The starting design was a 93-residue helical minibinder, rich in arginine at both ends, and it had no position on its target that could be modelled with confidence. That target was a phage tail terminator-like protein from Brevundimonas, or possibly one domain of it.

Target sequence: MQKVTDALLSRVGSLVLSPALPVAYPGLSFTPPAGGKYLTAEVFYNAPRWEGATSGRMDQGLLQITVVWPKGVATIQPITVADAVRSHFAKGTELFSNGRKVTVSQEPRIATPLIEDSRTLVPVTIPWVSA

Starting binder sequence: SRRRRRDLKRLLREAKELIREYERVASPKSVNSPTFRRHKFVYNNLTNNLASGDLDDEQAELFRRQAKQLIRDLRRLLRRARRRRRRRRRRRR

Co-folded model of the target and the binder:
């Protein structure tokens, strides 16, 4: 599980976006920028997939990258950023950490923007598998 | 501005030195810990964005602040690692 998280977050570290945005990594201190534009990343683990009496255990889950944007700005802006994130994690992308392979198993899904009191969130959900 | 980008480069050099020192001082388990590896991911992201060359003044200031936070966190980790190393040396004797 730690190797899977490392592979996914290492790939997040290679993101270079226009405009350039800071990333809040899970478990680290992060101060939101005054302009209110940034990304968050979280890794979720689902139950292992069981396909009968398979000899190979397959871990699976989601990487969620959320585009955070200030309220009152056209939603096309954070959606355009979310699309760049989706392209960075295209289906079939293979990632490696310490001998563990992680594969993006499905095209990432960009969710409908979530409107909060002071900000807009655009979640990008990236399914992964690892054997 | 050029000054802010130059300051960011200096901060990232300091962060790199702290990362390398932590790798020398800390136990193999600590070096491979999620916490330390996530700090390296932050360092890599900042370095990649600086290398792109497209940072305006606001972005450069934003990343400069993130680099300062990274340095503070790495210094904290390094102090802890040095204390653990000293305790291990005392117990062996």
């Amino acid at each position: 599980m730690q190797k899977v998280t490392d592979a996914l977050l290492s790939r997040v570290g290679s993101l270079v976006l226009s405009p350039a945005l800071p990333v809040a990594y899970p478990g680290l201190s992060f101060t939101p920028p005054a302009g209110g534009k940034y990304l968050t990343a979280e890794v979720f683990y689902n139950a292992p997939r069981w396909e009968g009496a398979t000899s190979g255990r397959m871990d699976q889950g989601l990487l969620q990258i959320t585009v955070v944007w200030p309220k009152g700005v056209a939603t096309i802006q954070p959606i355009t950023v979310a699309d760049a994130v989706r392209s960075h994690f295209a289906k079939g992308t293979e990632l490696f950490s310490n001998g563990r392979k992680v594969t993006v198993s499905q095209e990432p899904r960009i969710a409908t923007p979530l409107i909060e009191d002071s900000r807009t969130l655009v979640p990008v959900t990236i399914p992964w598998v690892s054997a | 501005s050029r000054r802010r980008r130059r300051d960011l480069k200096r901060l990232l050099r300091e962060a790199k030195e702290l990362i390398r020192e932590y790798e020398r001082v800390a136990s193999p388990k600590s070096v491979n810990s999620p916490t330390f590896r996530r700090h390296k991911f932050v360092y890599n992201n900042l370095t990649n964005n600086l290398a792109s060359g497209d940072l305006d003044d606001e972005q450069a200031e934003l990343f400069r602040r993130q680099a300062k936070q990274l340095i503070r966190d790495l210094r904290r980790l390094l102090r802890r690692a040095r204390r653990r190393r000293r305790r291990r040396r005392r117990r062996r004797r």

All the structures and binding effects described here were computed, and none was measured. Each variant was made by swapping residues in the running best, the strongest design up to that point, and was then compared with it.

The first variant had aspartate in place of Gln69, on the binder's fourth helix, and it ranked far higher than the start for predicted binding. The binder now took up a definite position, with Asp69 against Ser29 in a loop of the target. Aspartate is short and accepts hydrogen bonds well, which may suit a loop offering hydroxyl and backbone NH groups. Its negative charge also slightly offset a very positive binder. With no reliable earlier pose to compare, the cause remained uncertain. This variant became the running best.

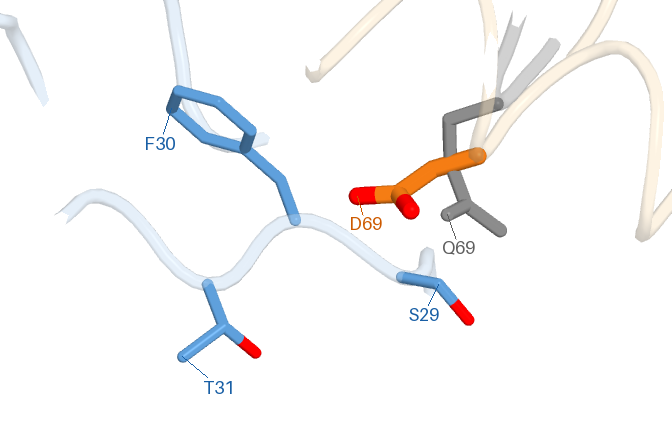
Aspartate in place of Gln69 beside target Ser29, Phe30 and Thr31, with the old side chain in gray, the new one in orange and the target's residues in blue. In every panel, a dashed line is a polar contact in that particular model; some don't hold up in repeat predictions, and the text doesn't count them.

Serine in place of Arg65, one turn back along the same helix, brought a predicted gain in affinity. Arginine had hydrogen-bonded to the backbone of target Thr31 and rested on target Pro33, whereas serine only grazed Thr31. The benefit seemed to lie elsewhere. The binder's Asp69 gained a hydrogen bond to Thr31, its Asp73 gained one to the backbone of target Ser29, and its Glu58 formed a salt bridge with target Lys37. Some contacts with target Ser18 and Ala20 were given up. Removing a long side chain may have let the helix settle differently against the loop. Ser65 was carried forward.

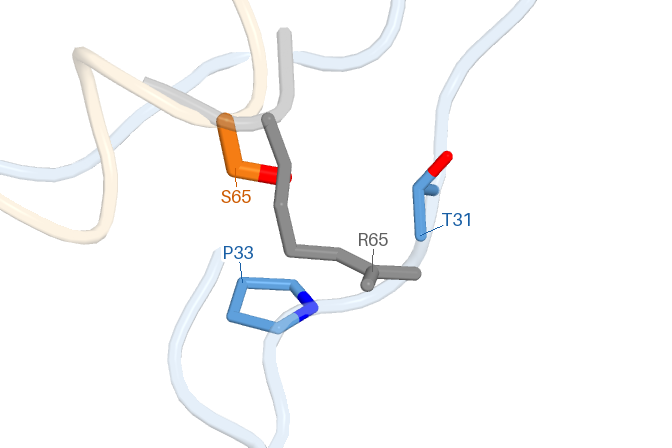
Serine in place of Arg65, shown with target Thr31 and Pro33.

With asparagine in place of Ser65, the binder was expected to bind less tightly. Serine's light touch on target Thr31 disappeared, and asparagine found no lasting partner. Both larger residues seen here fared worse than serine, suggesting that small size mattered more than the ability to hydrogen-bond. Serine stayed.

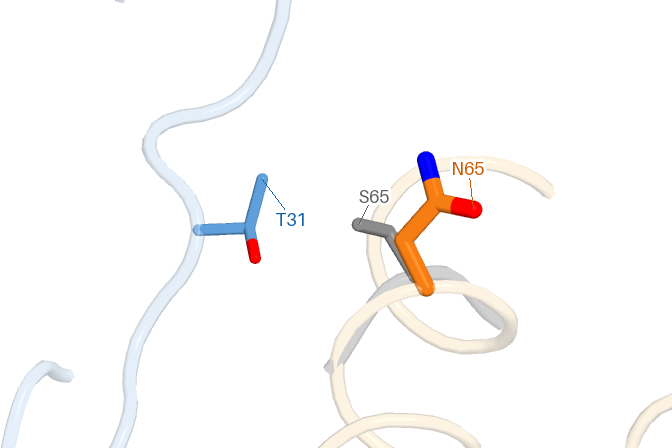
Asparagine in place of Ser65, shown with target Thr31.

The next variant combined leucine in place of Phe41, on the third helix, with isoleucine in place of Leu62, on the fourth. It ranked far below the running best for predicted binding, and the complex could no longer be modelled reliably. Phe41 had lain across target Asp6, Leu9, Ser10 and Tyr25, while Leu62 had rested against target Pro22 and Pro33. Such swaps look conservative, but leucine lacks a broad, flat ring, and isoleucine branches close to the backbone, where it fits a helix less comfortably. Either or both could have been responsible, and neither was kept.

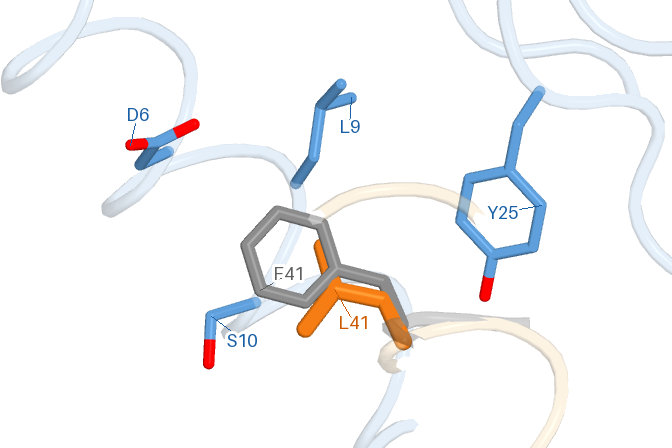
Leucine in place of Phe41, shown with target Asp6, Leu9, Ser10 and Tyr25.

Leucine in place of Arg37, on the third helix, together with glutamate in place of Gln59, on the fourth, gave a predicted loss of affinity. The binder's Arg37 had formed a salt bridge with target Asp6, which uncharged leucine merely brushed. Glu59 kept glutamine's contact with target Pro19 and also reached target Ala20, hydrogen-bonding to its backbone. The lost charge pair was the more obvious suspect, although the swaps were not separated. The pair was dropped.

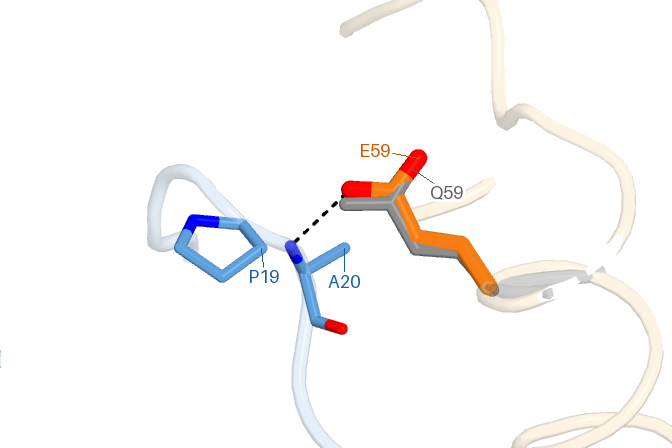
Glutamate in place of Gln59, shown with target Pro19 and Ala20.

With tryptophan in place of Phe63 and isoleucine in place of Asp69, both on the fourth helix, the binder was expected to bind much less tightly. It lost any well-defined placement. Phe63 had covered target Ala20, Leu21 and Pro22, and tryptophan may have been too bulky for that patch. Asp69 had touched target Phe30 and hydrogen-bonded to both the side chain and backbone of target Thr31, bonds that isoleucine's side chain cannot make. Their shares of the loss were unknown, and both swaps were discarded.

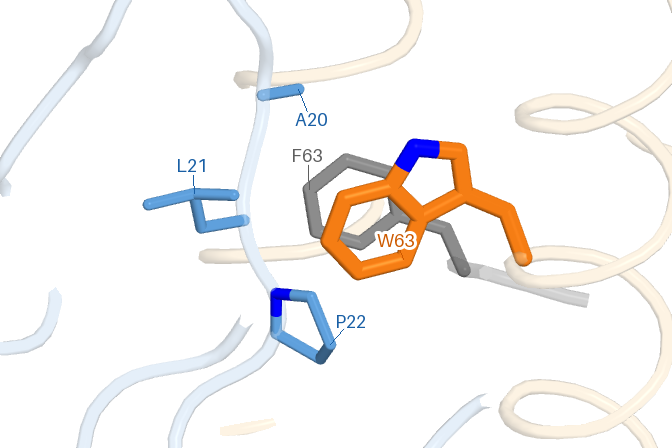
Tryptophan in place of Phe63, shown with target Ala20, Leu21 and Pro22.

A variant with histidine in place of Asn45 and lysine in place of Asn48, both on the third helix, ranked above the running best for predicted binding. Both asparagines had hydrogen-bonded to the backbone of target Gly13, at the end of a helix, and Asn45 had also bonded to the backbone of target Leu15. Histidine kept the Leu15 bond while laying its ring against Gly13, Leu15 and target Pro22. Lysine stretched along target Ser14 and Val16. The binder's Asn49 also gained a bond to the Leu15 backbone, and its Gln66 reached Pro22. Together the swaps appeared to add packing while retaining a polar anchor, and both were carried forward.

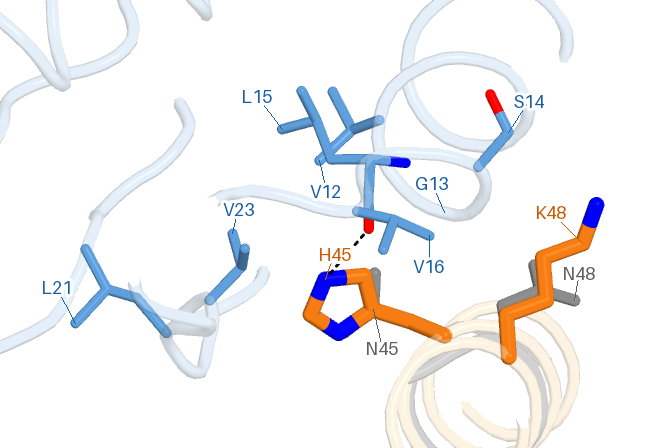
Histidine in place of Asn45 and lysine in place of Asn48, shown with target residues including Gly13, Ser14, Leu15 and Val16.

Leucine in place of His45 caused a large predicted loss of affinity. Histidine had both packed against the target and hydrogen-bonded to the Leu15 backbone, but with leucine no dependable pose emerged. Asparagine and histidine had each supplied that bond, so the position probably needed a polar group. Covering a backbone group without offering it a partner is generally costly. His45 was retained.

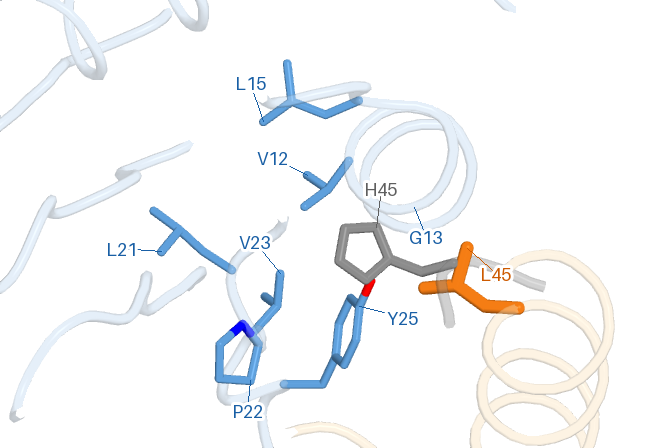
Leucine in place of His45, shown with target residues including Gly13, Leu15 and Pro22.

With valine in place of Thr35, early in the third helix, the binder was expected to bind about as tightly. Both residues only skimmed target Leu28. They have nearly the same shape, and threonine's hydroxyl had no target partner to lose, so little seemed to be at stake. The running best was unchanged.

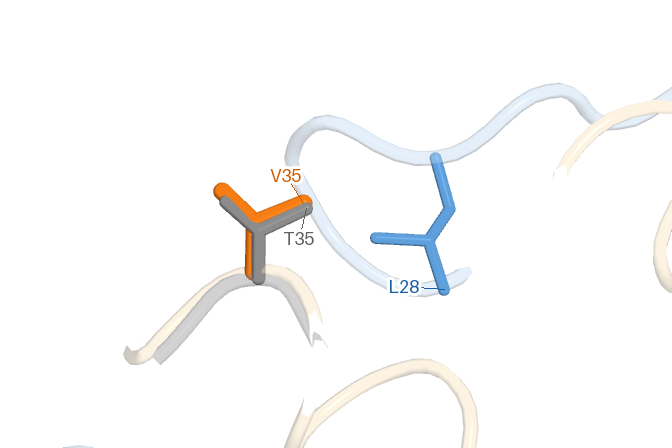
Valine in place of Thr35, shown with target Leu28.

Against the running best, the variant with phenylalanine in place of Val42, on the third helix, ranked far lower for predicted binding. Valine had sat against target Tyr25, and phenylalanine reached target Leu28 as well. However, the binder's His45 slipped off target Leu15 and Pro22, and its Asn49 left target Val16. New backbone hydrogen bonds from His45 and Gln66 evidently did not compensate. The larger ring may have wedged the helix out of its seat, a reminder that touching more of the target need not mean fitting it better. Valine stayed.

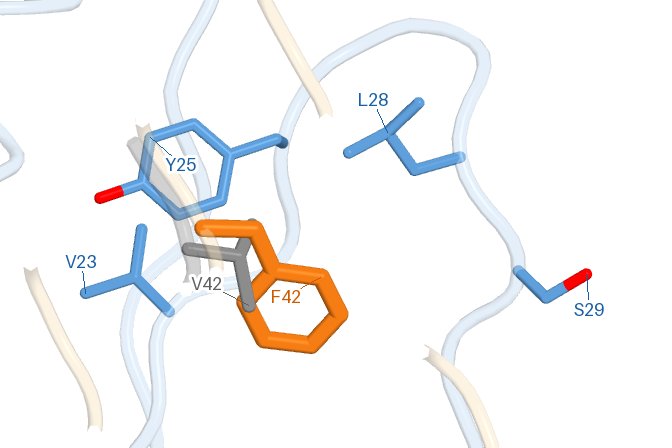
Phenylalanine in place of Val42, shown with target Val23, Tyr25, Leu28 and Ser29.

Leucine in place of Thr35, paired with glutamate in place of Gln59, produced a predicted gain in affinity. Leu35 remained peripheral, just brushing target Gly27 and Leu28, though leucine generally favors a helix more than threonine does. Glu59 again added contact with target Ala20 and a hydrogen bond to its backbone. The binder's Ser65 gained a bond to the backbone of target Thr31, while its Arg37 lost some packing against target Asp6 but kept the salt bridge. Neither swap could take sole credit. Still, Glu59's presence in an improved design strengthened the suspicion that losing Arg37 had caused the earlier drop. Both swaps entered the running best.

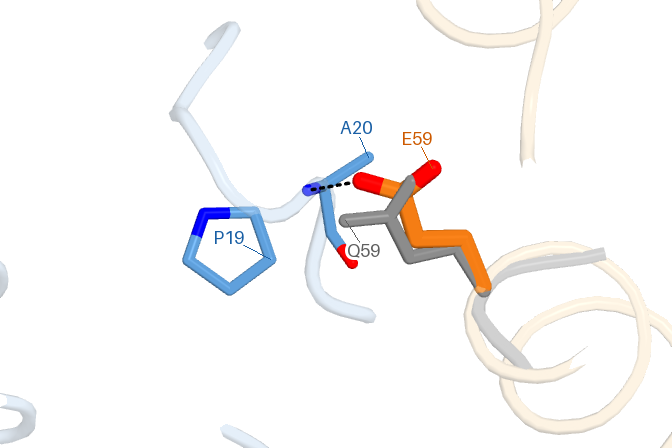
Glutamate in place of Gln59, shown with target Pro19 and Ala20.

With alanine in place of both Pro34 and Val42, on the third helix, the binder was expected to bind roughly as tightly. Proline's contact with target Gln2 weakened to a graze, but Ala42 still met target Tyr25. The binder's Arg38 and His45 picked up packing against target Pro26 and Val23, respectively, which may have made up for the smaller side chains. Position 42 seemed to tolerate shrinking much better than growing. The swaps were not adopted.

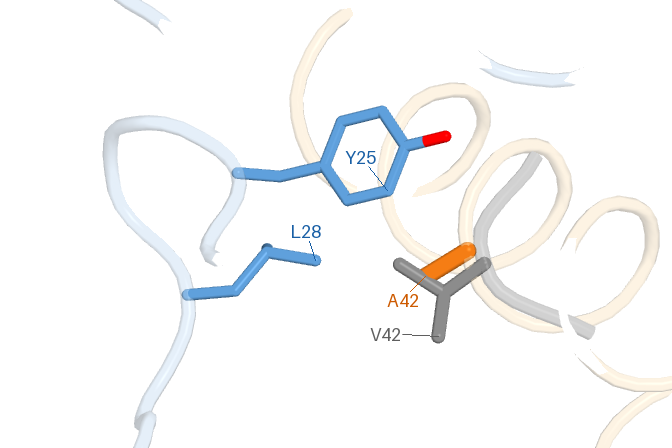
Alanine in place of Val42, shown with target Tyr25 and Leu28.

The variant with leucine in place of Phe63 ranked about level with the running best for predicted binding. Leucine covered the same target residues, Ala20, Leu21 and Pro22. Elsewhere the binder's His45 traded target Pro22 for Val23, Asn49 reached Ala20, and Ser65 lost its hydrogen bond. This patch apparently wanted a hydrophobic side chain without requiring an aromatic one. Phe63 remained.

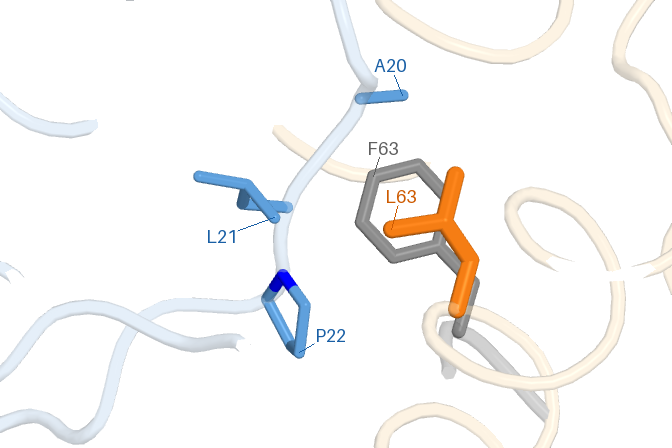
Leucine in place of Phe63, shown with target Ala20, Leu21 and Pro22.

Arginine in place of Lys48 left predicted affinity essentially unchanged. Arginine kept the contact with target Ser14, gave up target Val16 and hydrogen-bonded to the backbone of target Gly13. The two long, positive side chains seemed to offer comparable ways of meeting the end of that helix, and lysine was kept.

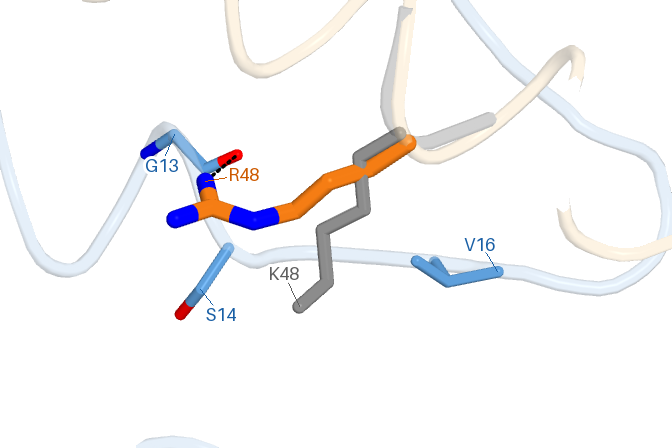
Arginine in place of Lys48, shown with target Gly13, Ser14 and Val16.

With alanine in place of Leu55, in the loop between the third and fourth helices, the binder was expected to bind much less tightly. Leucine had only grazed target Ala20, and losing so faint a contact hardly explained the drop. Other contacts shifted too: the binder's His45 rearranged, Asn49 came off target Val16, and Glu58 lost packing against target Lys37. Leu55 may have helped hold the two helices in register, though that was only an inference. It was left in place.

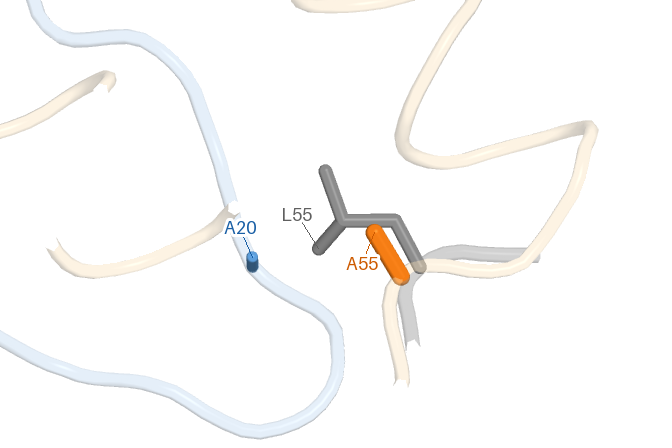
Alanine in place of Leu55, shown with target Ala20.

Glutamate in place of Asp73, on the fourth helix, gave a variant that ranked far below the running best for predicted binding. Aspartate had hydrogen-bonded to both the side chain and backbone of target Ser29. Glutamate still touched that serine but made neither bond, and the binder's Asp69 lost its packing against Ser29 and target Phe30. The charge was the same, so the likely problem was reach, with one extra methylene carrying the carboxylate past its partners. Asp73 stayed.

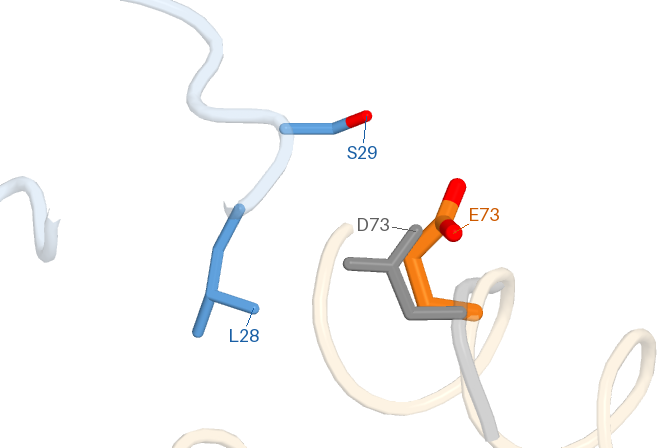
Glutamate in place of Asp73, shown with target Leu28 and Ser29.

Alanine in place of Val42, combined with glutamine in place of Arg80 farther along the fourth helix, made little difference to predicted affinity. Ala42 again met target Tyr25, and the binder's Arg38 and His45 again gained packing against target Pro26 and Val23. Neither residue at position 80 engaged the target consistently. This agreed with a tolerance for small residues at position 42, but neither swap was carried forward.

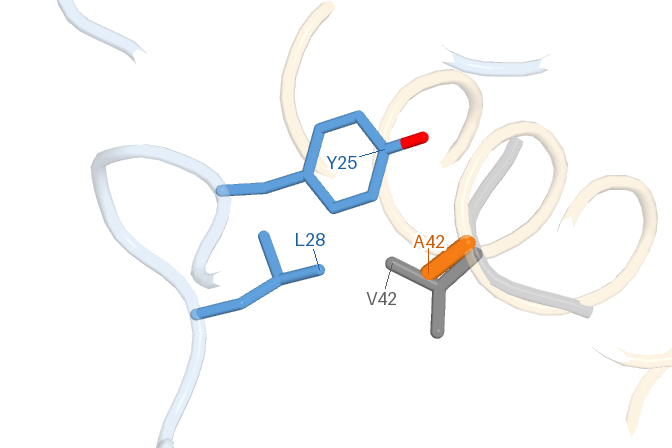
Alanine in place of Val42, shown with target Tyr25 and Leu28.

The best design overall was therefore the one that introduced Leu35 and Glu59, on top of Asp69, Ser65, His45 and Lys48. It ranked far above the start for predicted binding, and its interface was modelled with confidence.

Final binder sequence: SRRRRRDLKRLLREAKELIREYERVASPKSVNSPLFRRHKFVYNHLTKNLASGDLDDEEAELFRSQAKDLIRDLRRLLRRARRRRRRRRRRRR

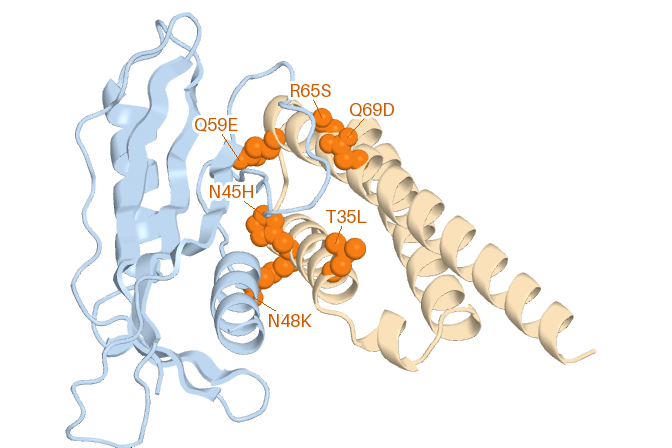
The whole final complex, with the target in pale blue, the binder in pale orange and the side chains that differ from the start as orange spheres.

For this target, the predictions favored two binder helices lying along a target helix and the long loop that follows it. On the third helix, they favored a polar ring at position 45, able to pack while bonding to the backbone of target Leu15, with Asn49 bonding to the same residue. Position 48 took lysine or arginine, and position 42 needed to stay small beside target Tyr25. Phe41 against target Leu9 and Tyr25, and Arg37 paired with target Asp6, also looked worth keeping, although each was only changed alongside another residue.

On the fourth helix, the predictions favored short acidic side chains at positions 69 and 73, bonding to target Thr31 and Ser29, with a small serine at 65. Between the target's Pro19 and Pro33, the preferred model used Glu59 against the Ala20 backbone, Leu62 against Pro22 and Pro33, and Phe63 over Ala20 to Pro22, where leucine served about as well. The binder's Glu58 paired with target Lys37, and its Leu55 mattered despite scarcely meeting the target. The changes to avoid, by these predictions, were added bulk at 42 or 65, a purely hydrophobic residue at 45, a longer acid at 73 and a trimmed side chain at 55.